The target is the C-terminal domain of the SAGA complex subunit Sgf29 from Schizosaccharomyces pombe.

Target sequence: NTVTFTPGMSVAFKLPYTRHNEGGDWIQCIIIKVTGEGAKQRFEVQDPEPDDDGNAGQIYKTTANHLIQIPAKGTPLPPISPKTNVLARYPETTTFYRAEVIRTLPDGSCKLRFEGEEEVGKETVVERHLVLEYNG

Starting antibody Fv, numbered sequentially along each chain: VH: QVQLVQSGAEVKKPGSSVKVSCKASGYTFTNSAISWVRQAPGQGLEWMGRINPSSGNTNYAQKFQGRVTITADKSTSTAYMELSSLRSEDTAVYYCARGISGYYRSHVLAYWGQGTTVTVSS VL: QSVLTQPPSASGTPGQRVTISCSGSSSNIGYYGVNWYQQLPGTAPKLLIYDNNKRRRGVPDRFSGSKSGTSASLAISGLQSEDEADYYCAALDDSDYTLVFGGGIKLTVL

Predicted structure:
């Protein structure tokens, strides 16, 4: 799956290294600059919202293997099979976490079980375009 | 607006544990990481670690790995830092702090609690 | 022994300009830049400057920051007696995404 990353595209960006490599923090960003070609491509991604002081969000320099495209709302997307491991945006956040798909609901949204939830067996409904397939 | 209010001062004996609380208000608790920073008397600032309250994921400074546990209770919007096997050099003011934005920009500490003095004496 | 190096003290006279330095490496200041904190006696630290040169809301424009490679500077123009404080630089470490502070510098206003 070759995704062509271009400026203006919304992406989930894997923040660099954490002490535990389980899921790391993936945050929603926008690509603002692309340089180089092929395997040498480099990207600048930016937190799309201003900070609390109204200044532009932090810019991160990264590579394609730290990016996953976030489809626009309304993009036709295939359903995801039960038991598939995904990254999904946790409700009321801009952060994507690992989760397991339980099933697709009639409206296309996904019922998921997020990793690390304190409540055993908690199931969470997430809109399909915020559920990302990845080869982790 | 954004407020971080910490629990009161503690006096502890060596070998015991201390648990300091940090109650957050004025924002959606699960949208920002909470860091803990300490300062021994007459010394500089020392970052201990952080937690993402929504996932429970933590990252600890190597110096404190194995002794510090940072937790969060979403229902009360409260973060906790517990330091075990206390020694006299753990005497310090302990601060909680939050980043500058609704982004998970945890390293730009724009909001600070008032500090909690922990004294470890025999 | 701090990952970020600051001189232990600095001094200046009212009305003058003072520059406070901080030295790091390519994995911290060189990669993600620097933030600056002021700490008045008996109080929590206060964010002054972030992303090298962006002022925190409410910080006077006589405070400014800059970065060159792996080194950073905080400048205070029009020095005032209330600027007497400890100043810390801080940076995110690229290798493990941890926050590191400089050792702090005590600024005395003579």
């Amino acid at each position: 799956n070759t995704v062509t990353f271009t400026p203006g595209m919304s992406v989930a960006f894997k923040l660099p290294y954490t002490r535990h490599n389980e899921g790391g923090d993936w945050i929603q960003c926008i690509i603002i600059k692309v340089t180089g070609e092929g395997a040498k491509q480099r990207f600048e991604v930016q937190d799309p919202e201003p900070d609390d002081d109204g200044n532009a969000g932090q810019i991160y320099k990264t590579t394609a293997n730290h990016l996953i495209q976030i489809p626009a709302k309304g993009t036709p997307l295939p359903p995801i099979s039960p038991k598939t491991n995904v990254l999904a945006r946790y409700p009321e956040t801009t952060t994507f976490y690992r989760a397991e798909v339980i099933r697709t609901l009639p409206d296309g949204s996904c019922k998921l079980r997020f990793e690390g939830e304190e409540e055993v067996g908690k199931e969470t409904v997430v809109e399909r375009h915020l559920v990302l397939e990845y080869n982790g | 607006q954004v407020q971080l209010v910490q629990s009161g001062a503690e006096v502890k004996k060596p070998g015991s544990s201390v648990k300091v609380s940090c109650k957050a208000s004025g924002y959606t608790f699960t949208n920002s990481a909470i860091s803990w920073v300490r300062q021994a008397p007459g010394q500089g600032l020392e970052w201990m670690g952080r937690i993402n309250p929504s996932s429970g994921n933590t990252n600890y400074a190597q110096k404190f790995q194995g002794r510090v546990t940072i937790t969060a209770d979403k229902s009360t919007s409260t973060a906790y830092m517990e330091l075990s096997s206390l020694r006299s050099e753990d005497t310090a003011v302990y601060y909680c702090a939050r980043g500058i934005s609704g982004y998970y920009r945890s390293h730009v500490l724009a909001y600070w609690g008032q500090g909690t003095t922990v004294t470890v004496s025999s | 022994q701090s990952v970020l190096t600051q001189p232990p003290s600095a001094s200046g006279t009212p009305g003058q300009r003072v520059t406070i330095s901080c030295s790091g490496s390519s994995s911290n200041i060189g990669y993600y830049g620097v933030n600056w904190y002021q700490q008045l006696p008996g109080t929590a630290p206060k964010l002054l400057i972030y992303d090298n040169n962006k002022r925190r809301r409410g910080v006077p424009d006589r405070f400014s920051g800059s970065k060159s490679g792996t080194s950073a500077s905080l400048a205070i123009s029009g020095l005032q007696s209330e600027d007497e404080a400890d100043y810390y630089c801080a940076a995110l470490d690229d290798s493990d995404y941890t926050l590191v502070f400089g050792g702090g510098i005590k600024l005395t206003v003579l």

All structures and outcomes described here are computational predictions, not laboratory measurements.

Variant 1 introduces light-chain Y31F into the starting design, the initial template, whose placement on the target is too uncertain to assign contacts. The substitution is predicted to be tolerated, without benefit, and is not kept. Removing the hydroxyl leaves the placement unresolved.

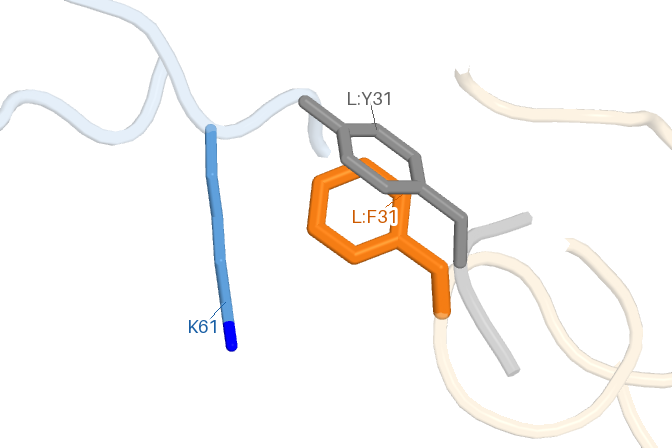
Light-chain Y31F beside target K61, with the old side chain in gray, the new one in orange and the target in blue. In every panel, a dashed line is a polar contact in that particular model; only those that persist from model to model count as bonds in the text.

Variant 2 carries heavy-chain S54L, replacing a CDR-H2 serine that likewise has no assignable contacts. The modelled interface improves, and this becomes the template. The leucine lies against target Y90 and Y97, suggesting that nonpolar contact with these rings helps anchor the antibody.

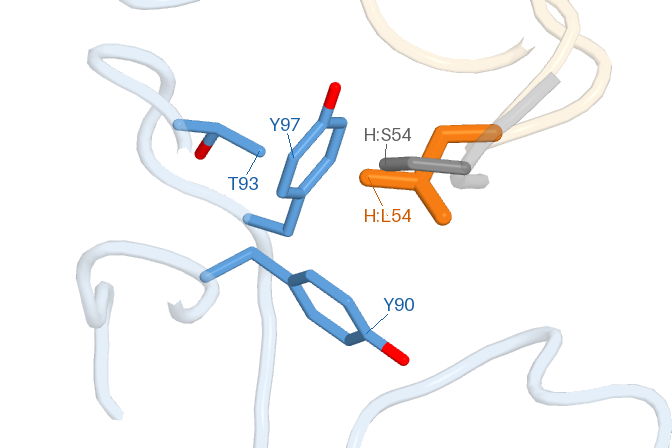
Heavy-chain S54L with target Y90, T93 and Y97.

Variant 3 combines heavy-chain Y111H with light-chain Y97I. The heavy-chain tyrosine hydrogen-bonds to target D52, while the light-chain tyrosine rests on target L15, P16 and Y60. This variant is predicted to bind worse. It can no longer be placed reliably, so at least one tyrosine probably supports the interface.

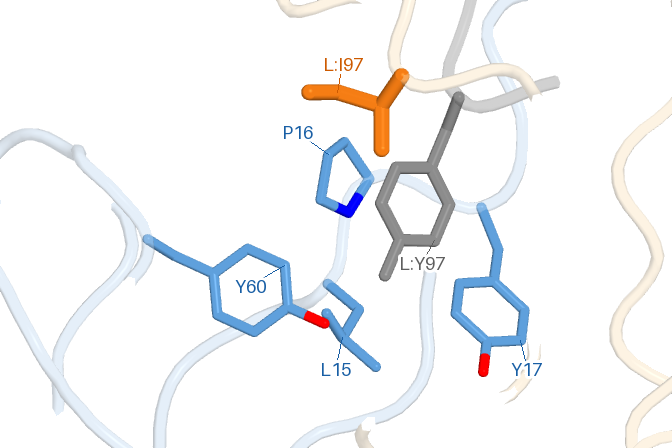
Light-chain Y97I with target L15, P16, Y17 and Y60.

In variant 4, heavy-chain N59M/I100E replaces an asparagine touching target Y17 and N21, and an isoleucine that contacts target D51 and D53 and shares a backbone hydrogen bond with D52. Predicted binding is essentially unchanged, and the template stays. The methionine meets target Y17 and T18, while the glutamate sits near all three aspartates. New contacts, including a hydrogen bond from heavy-chain Q65 to target H20, may offset the expected repulsion.

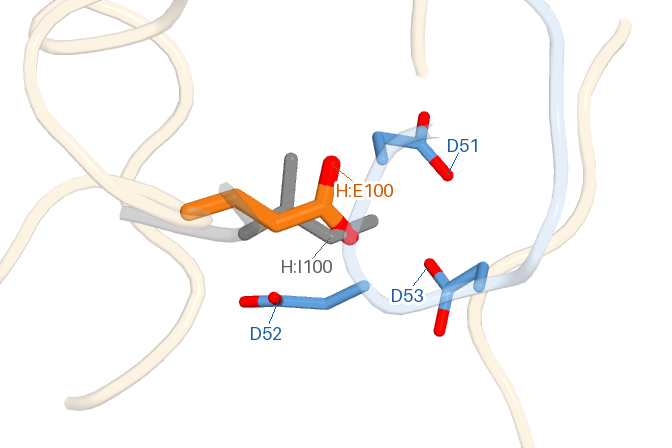
Heavy-chain I100E with target D51, D52 and D53.

Variant 5, heavy-chain I100K/S101T, changes the same CDR-H3 isoleucine and the adjacent serine, which touches target D51. The modelled interface deteriorates sharply. No dependable pose remains, although lysine complements the local charge. Lost isoleucine packing or crowding by the branched threonine could be responsible.

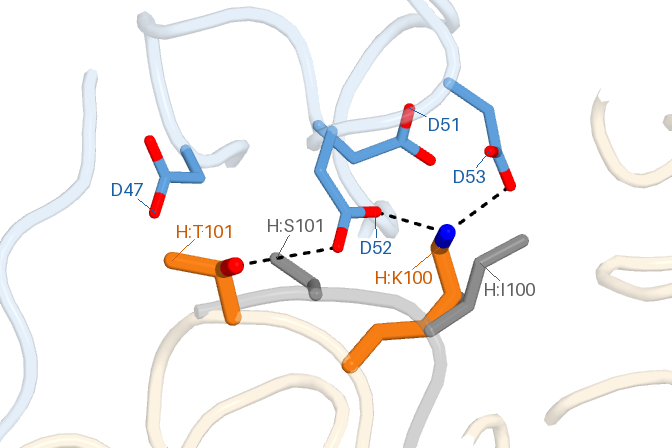
Heavy-chain I100K/S101T with target D47, D51, D52 and D53.

Variant 6, heavy-chain N52L, replaces an asparagine that hydrogen-bonds to target D25 and Y97. The substitution is predicted to be damaging. The antibody's position becomes uncertain, probably because a leucine side chain, though similar in size, can make neither bond.

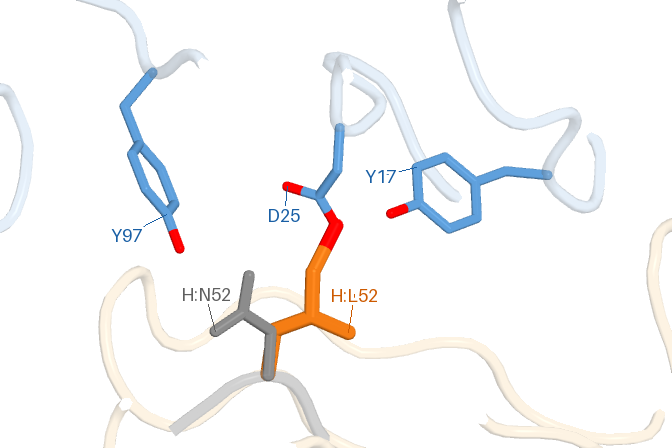
Heavy-chain N52L with target Y17, D25 and Y97.

Variant 7 pairs heavy-chain Y104L with light-chain Y32L, replacing tyrosines that touch target I27 and Y60, respectively. The modelled interaction gets much stronger, and both substitutions enter the template. Heavy-chain L104 nestles among target F13, I27, C29, D47 and Y60, its backbone hydrogen-bonding to Y60, while light-chain L32 contacts target Q58 and Y60. Leucine seems to fit this largely hydrophobic pocket better than the bulkier tyrosine, although the two substitutions' contributions cannot be separated.

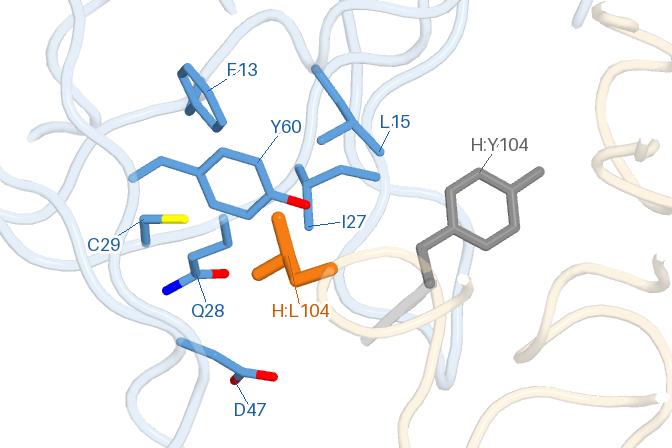
Heavy-chain Y104L, with the old binder superimposed on the new pose, among target F13, L15, I27, Q28, C29, D47 and Y60.

Variant 8 carries heavy-chain S101G and light-chain S95I. The first serine contacts target D51, and the second grazes target R19. The pair is predicted to be neutral and is not retained. Glycine only brushes target D52 and isoleucine stays marginal to R19, suggesting that neither serine contributes much.

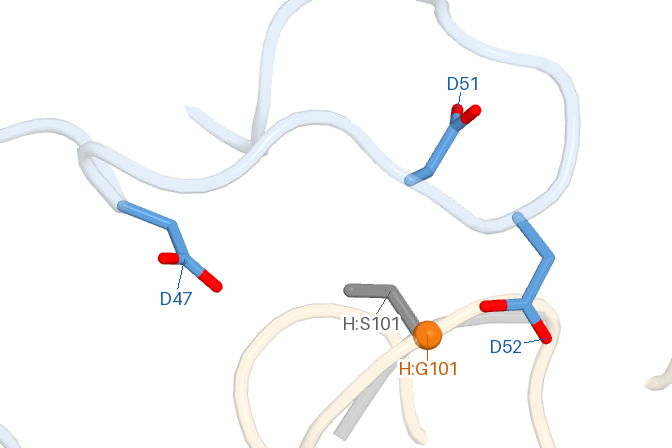
Heavy-chain S101G with target D47, D51 and D52.

Variant 9, light-chain L32M/S95Y, alters the leucine on target Q58 and Y60 and the serine near target R19. It is predicted to bind far worse. Methionine keeps both partners and tyrosine hydrogen-bonds to R19, so the local contacts do not explain the drop. The cause may be indirect, since heavy-chain N52 loses its bond to target Y97 and light-chain Y97 leaves target Y17.

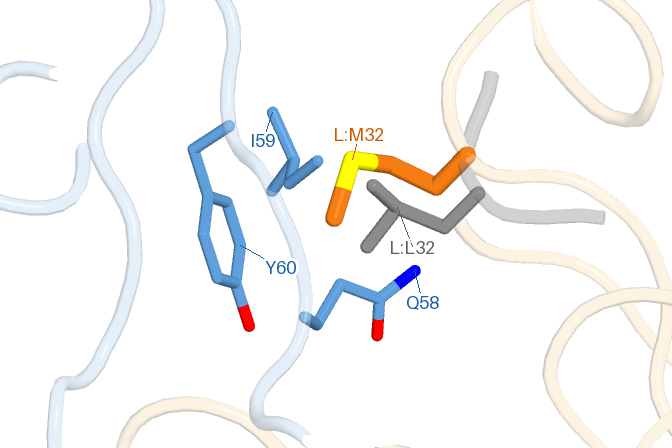
Light-chain L32M with target Q58, I59 and Y60.

Variant 10, heavy-chain L54G/L104I, changes the leucines on target Y90 and Y97 and in the hydrophobic pocket. The modelled interaction gets weaker. Glycine scarcely reaches target Y97, and isoleucine keeps target F13, D47 and Y60 but loses I27 and C29. Reduced packing at either site could account for this.

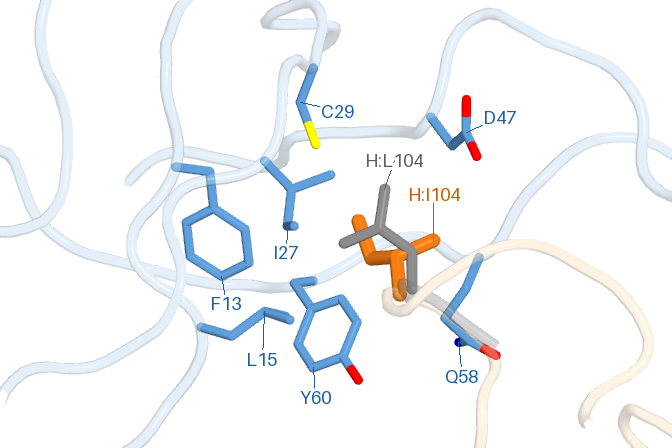
Heavy-chain L104I with target F13, L15, I27, C29, D47, Q58 and Y60.

Variant 11, heavy-chain Y103L, replaces a tyrosine resting on target I27. The substitution is predicted to diminish binding. Leucine still touches I27, but heavy-chain L104 loses target C29 and light-chain R57 no longer packs against target D53, hinting at an unfavorable shift across the interface.

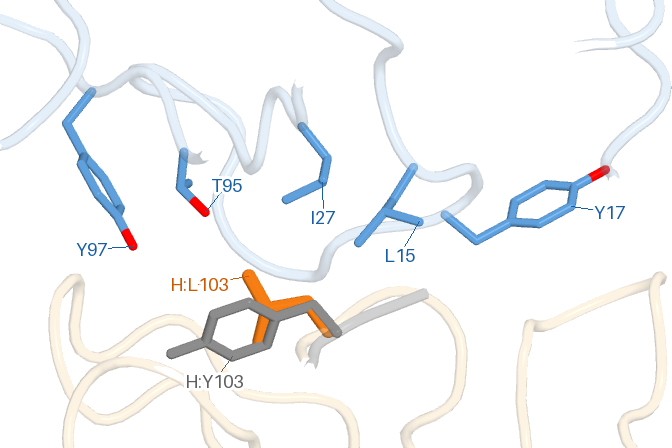
Heavy-chain Y103L with target L15, Y17, I27, T95 and Y97.

Variant 12 is heavy-chain S32Y/S101G/Y103L. The first serine has no consistent partner, the second touches target D51, and the tyrosine touches target I27. The modelled interface improves slightly, and all three substitutions join the template. Heavy-chain L103 now contacts target L15 as well as I27, and its backbone hydrogen-bonds to target Y17. Heavy-chain Y32 skims target D52, while the glycine makes no lasting contact. Because Y103L alone is unfavorable, its effect appears to depend on its companions, perhaps because glycine lets the loop adjust.

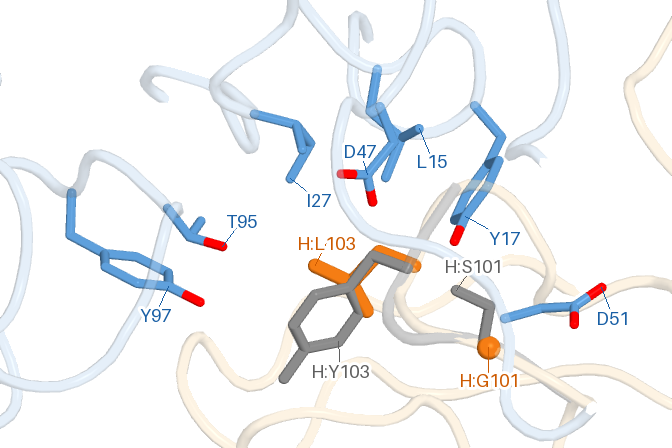
Heavy-chain S101G/Y103L with target L15, Y17, I27, D47, D51, T95 and Y97.

Variant 13, heavy-chain V108T, changes a valine with no persistent target contact. Predicted binding stays about level, and the template is unchanged. Threonine also stays clear of the target, which probably explains the tolerance, although some CDR-H2 contacts rearrange.

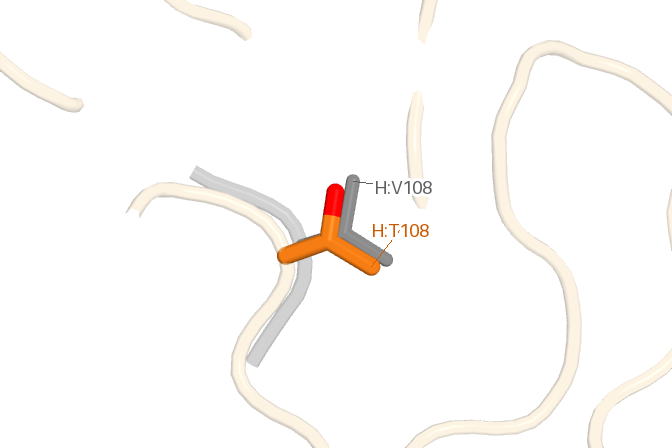
Heavy-chain V108T, with no target residue near enough to show.

Variant 14, heavy-chain L103R, replaces the leucine contacting target L15, Y17 and I27. The modelled interface deteriorates. Arginine keeps I27 and forms salt bridges with target D47 and E49, but gives up L15 and Y17, while heavy-chain L104 loses target F13. The new charge pairs apparently fail to repay the disturbed packing.

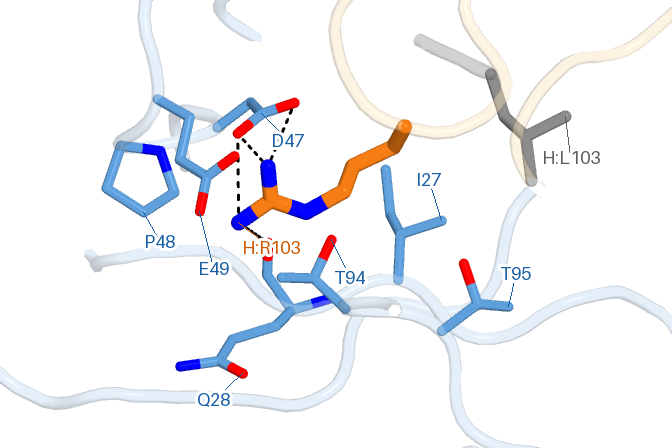
Heavy-chain L103R with target I27, Q28, D47, P48, E49, T94 and T95.

Variant 15 combines heavy-chain S55T/I100K with light-chain R57K. The serine hydrogen-bonds to target D25 and touches target Y97, and the isoleucine lies along target D51 to D53. The arginine forms a salt bridge with target D53 and bonds to the backbone of D52 and D53. The combination is predicted to be severely damaging. Threonine preserves the serine's contacts and heavy-chain K100 pairs with target D52 and D53, but the isoleucine's backbone bond disappears and light-chain K57 retains only packing against D53. These lost polar interactions may outweigh the new ones.

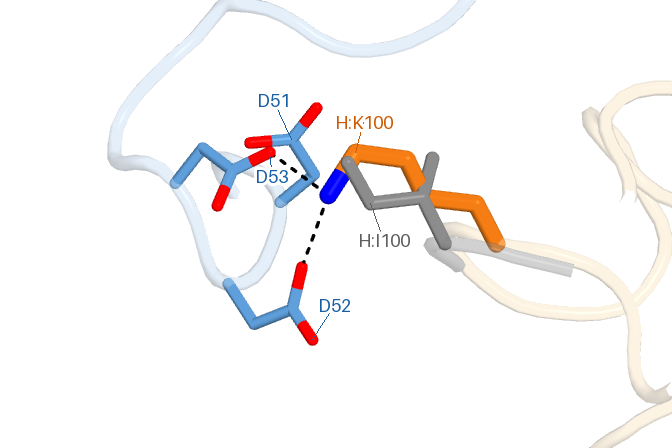
Heavy-chain I100K with target D51, D52 and D53.

Variant 16, heavy-chain S55N/I100K/L104Y, changes the same serine and isoleucine, plus the leucine contacting target F13, L15, I27, D47 and Y60. It is predicted to bind worse. Asparagine keeps the serine's partners and lysine forms salt bridges with target D51, D52 and D53, but tyrosine leaves target F13 and L15 for Q28, P48 and T94. Poorer pocket filling and the lost backbone bond to D52 are both plausible causes.

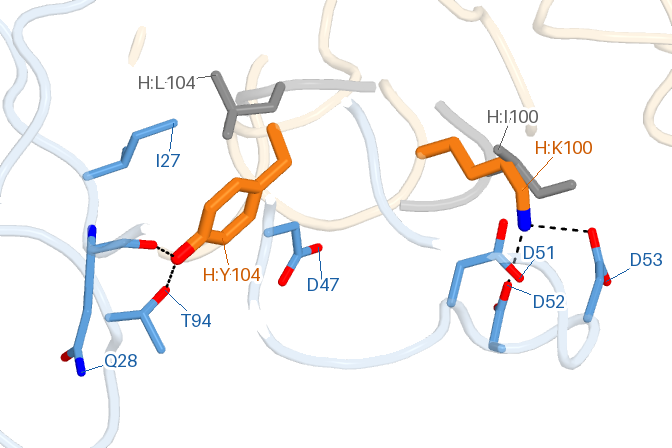
Heavy-chain I100K/L104Y with target I27, Q28, D47, D51, D52, D53 and T94.

The best design overall is variant 12, which carries heavy-chain S32Y/S54L/S101G/Y103L/Y104L and light-chain Y32L. It has a confidently modelled interface and is predicted to bind far better than the starting design.

Final sequence: VH: QVQLVQSGAEVKKPGSSVKVSCKASGYTFTNYAISWVRQAPGQGLEWMGRINPLSGNTNYAQKFQGRVTITADKSTSTAYMELSSLRSEDTAVYYCARGIGGLLRSHVLAYWGQGTTVTVSS VL: QSVLTQPPSASGTPGQRVTISCSGSSSNIGYLGVNWYQQLPGTAPKLLIYDNNKRRRGVPDRFSGSKSGTSASLAISGLQSEDEADYYCAALDDSDYTLVFGGGIKLTVL

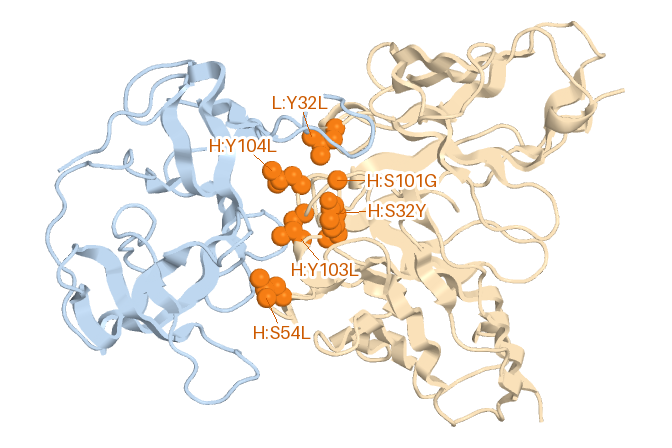
The final complex, with the target in pale blue, the binder in pale orange and side chains that differ from the start as orange spheres.

Against this target, the predictions favor well-fitted nonpolar side chains surrounded by specific polar contacts. Leucine suits heavy-chain 54, against target Y90 and Y97. It is also favored at heavy-chain 104, in the pocket lined by target F13, L15, I27 and Y60, together with leucine at light-chain 32. At heavy-chain 103, leucine is favored only alongside heavy-chain S32Y/S101G.

Around these positions, the predictions favor keeping heavy-chain N52 for its hydrogen bonds to target D25 and Y97, and light-chain Y97 for aromatic packing against target P16 and Y17. The target's acidic D51 to D53 loop is held by heavy-chain R98, I100, R105 and Y111 and light-chain Y50, R56 and R57, through a mix of salt bridges, hydrogen bonds and packing.

The predictions argue against trading such fit for extra charge pairs. Arginine at heavy-chain 103 is unfavorable, as is every variant with lysine at heavy-chain 100, although that lysine is never tested alone. They also discourage leucine in place of heavy-chain N52 and the tested combinations that replace the leucines at heavy-chain 54, heavy-chain 104 or light-chain 32.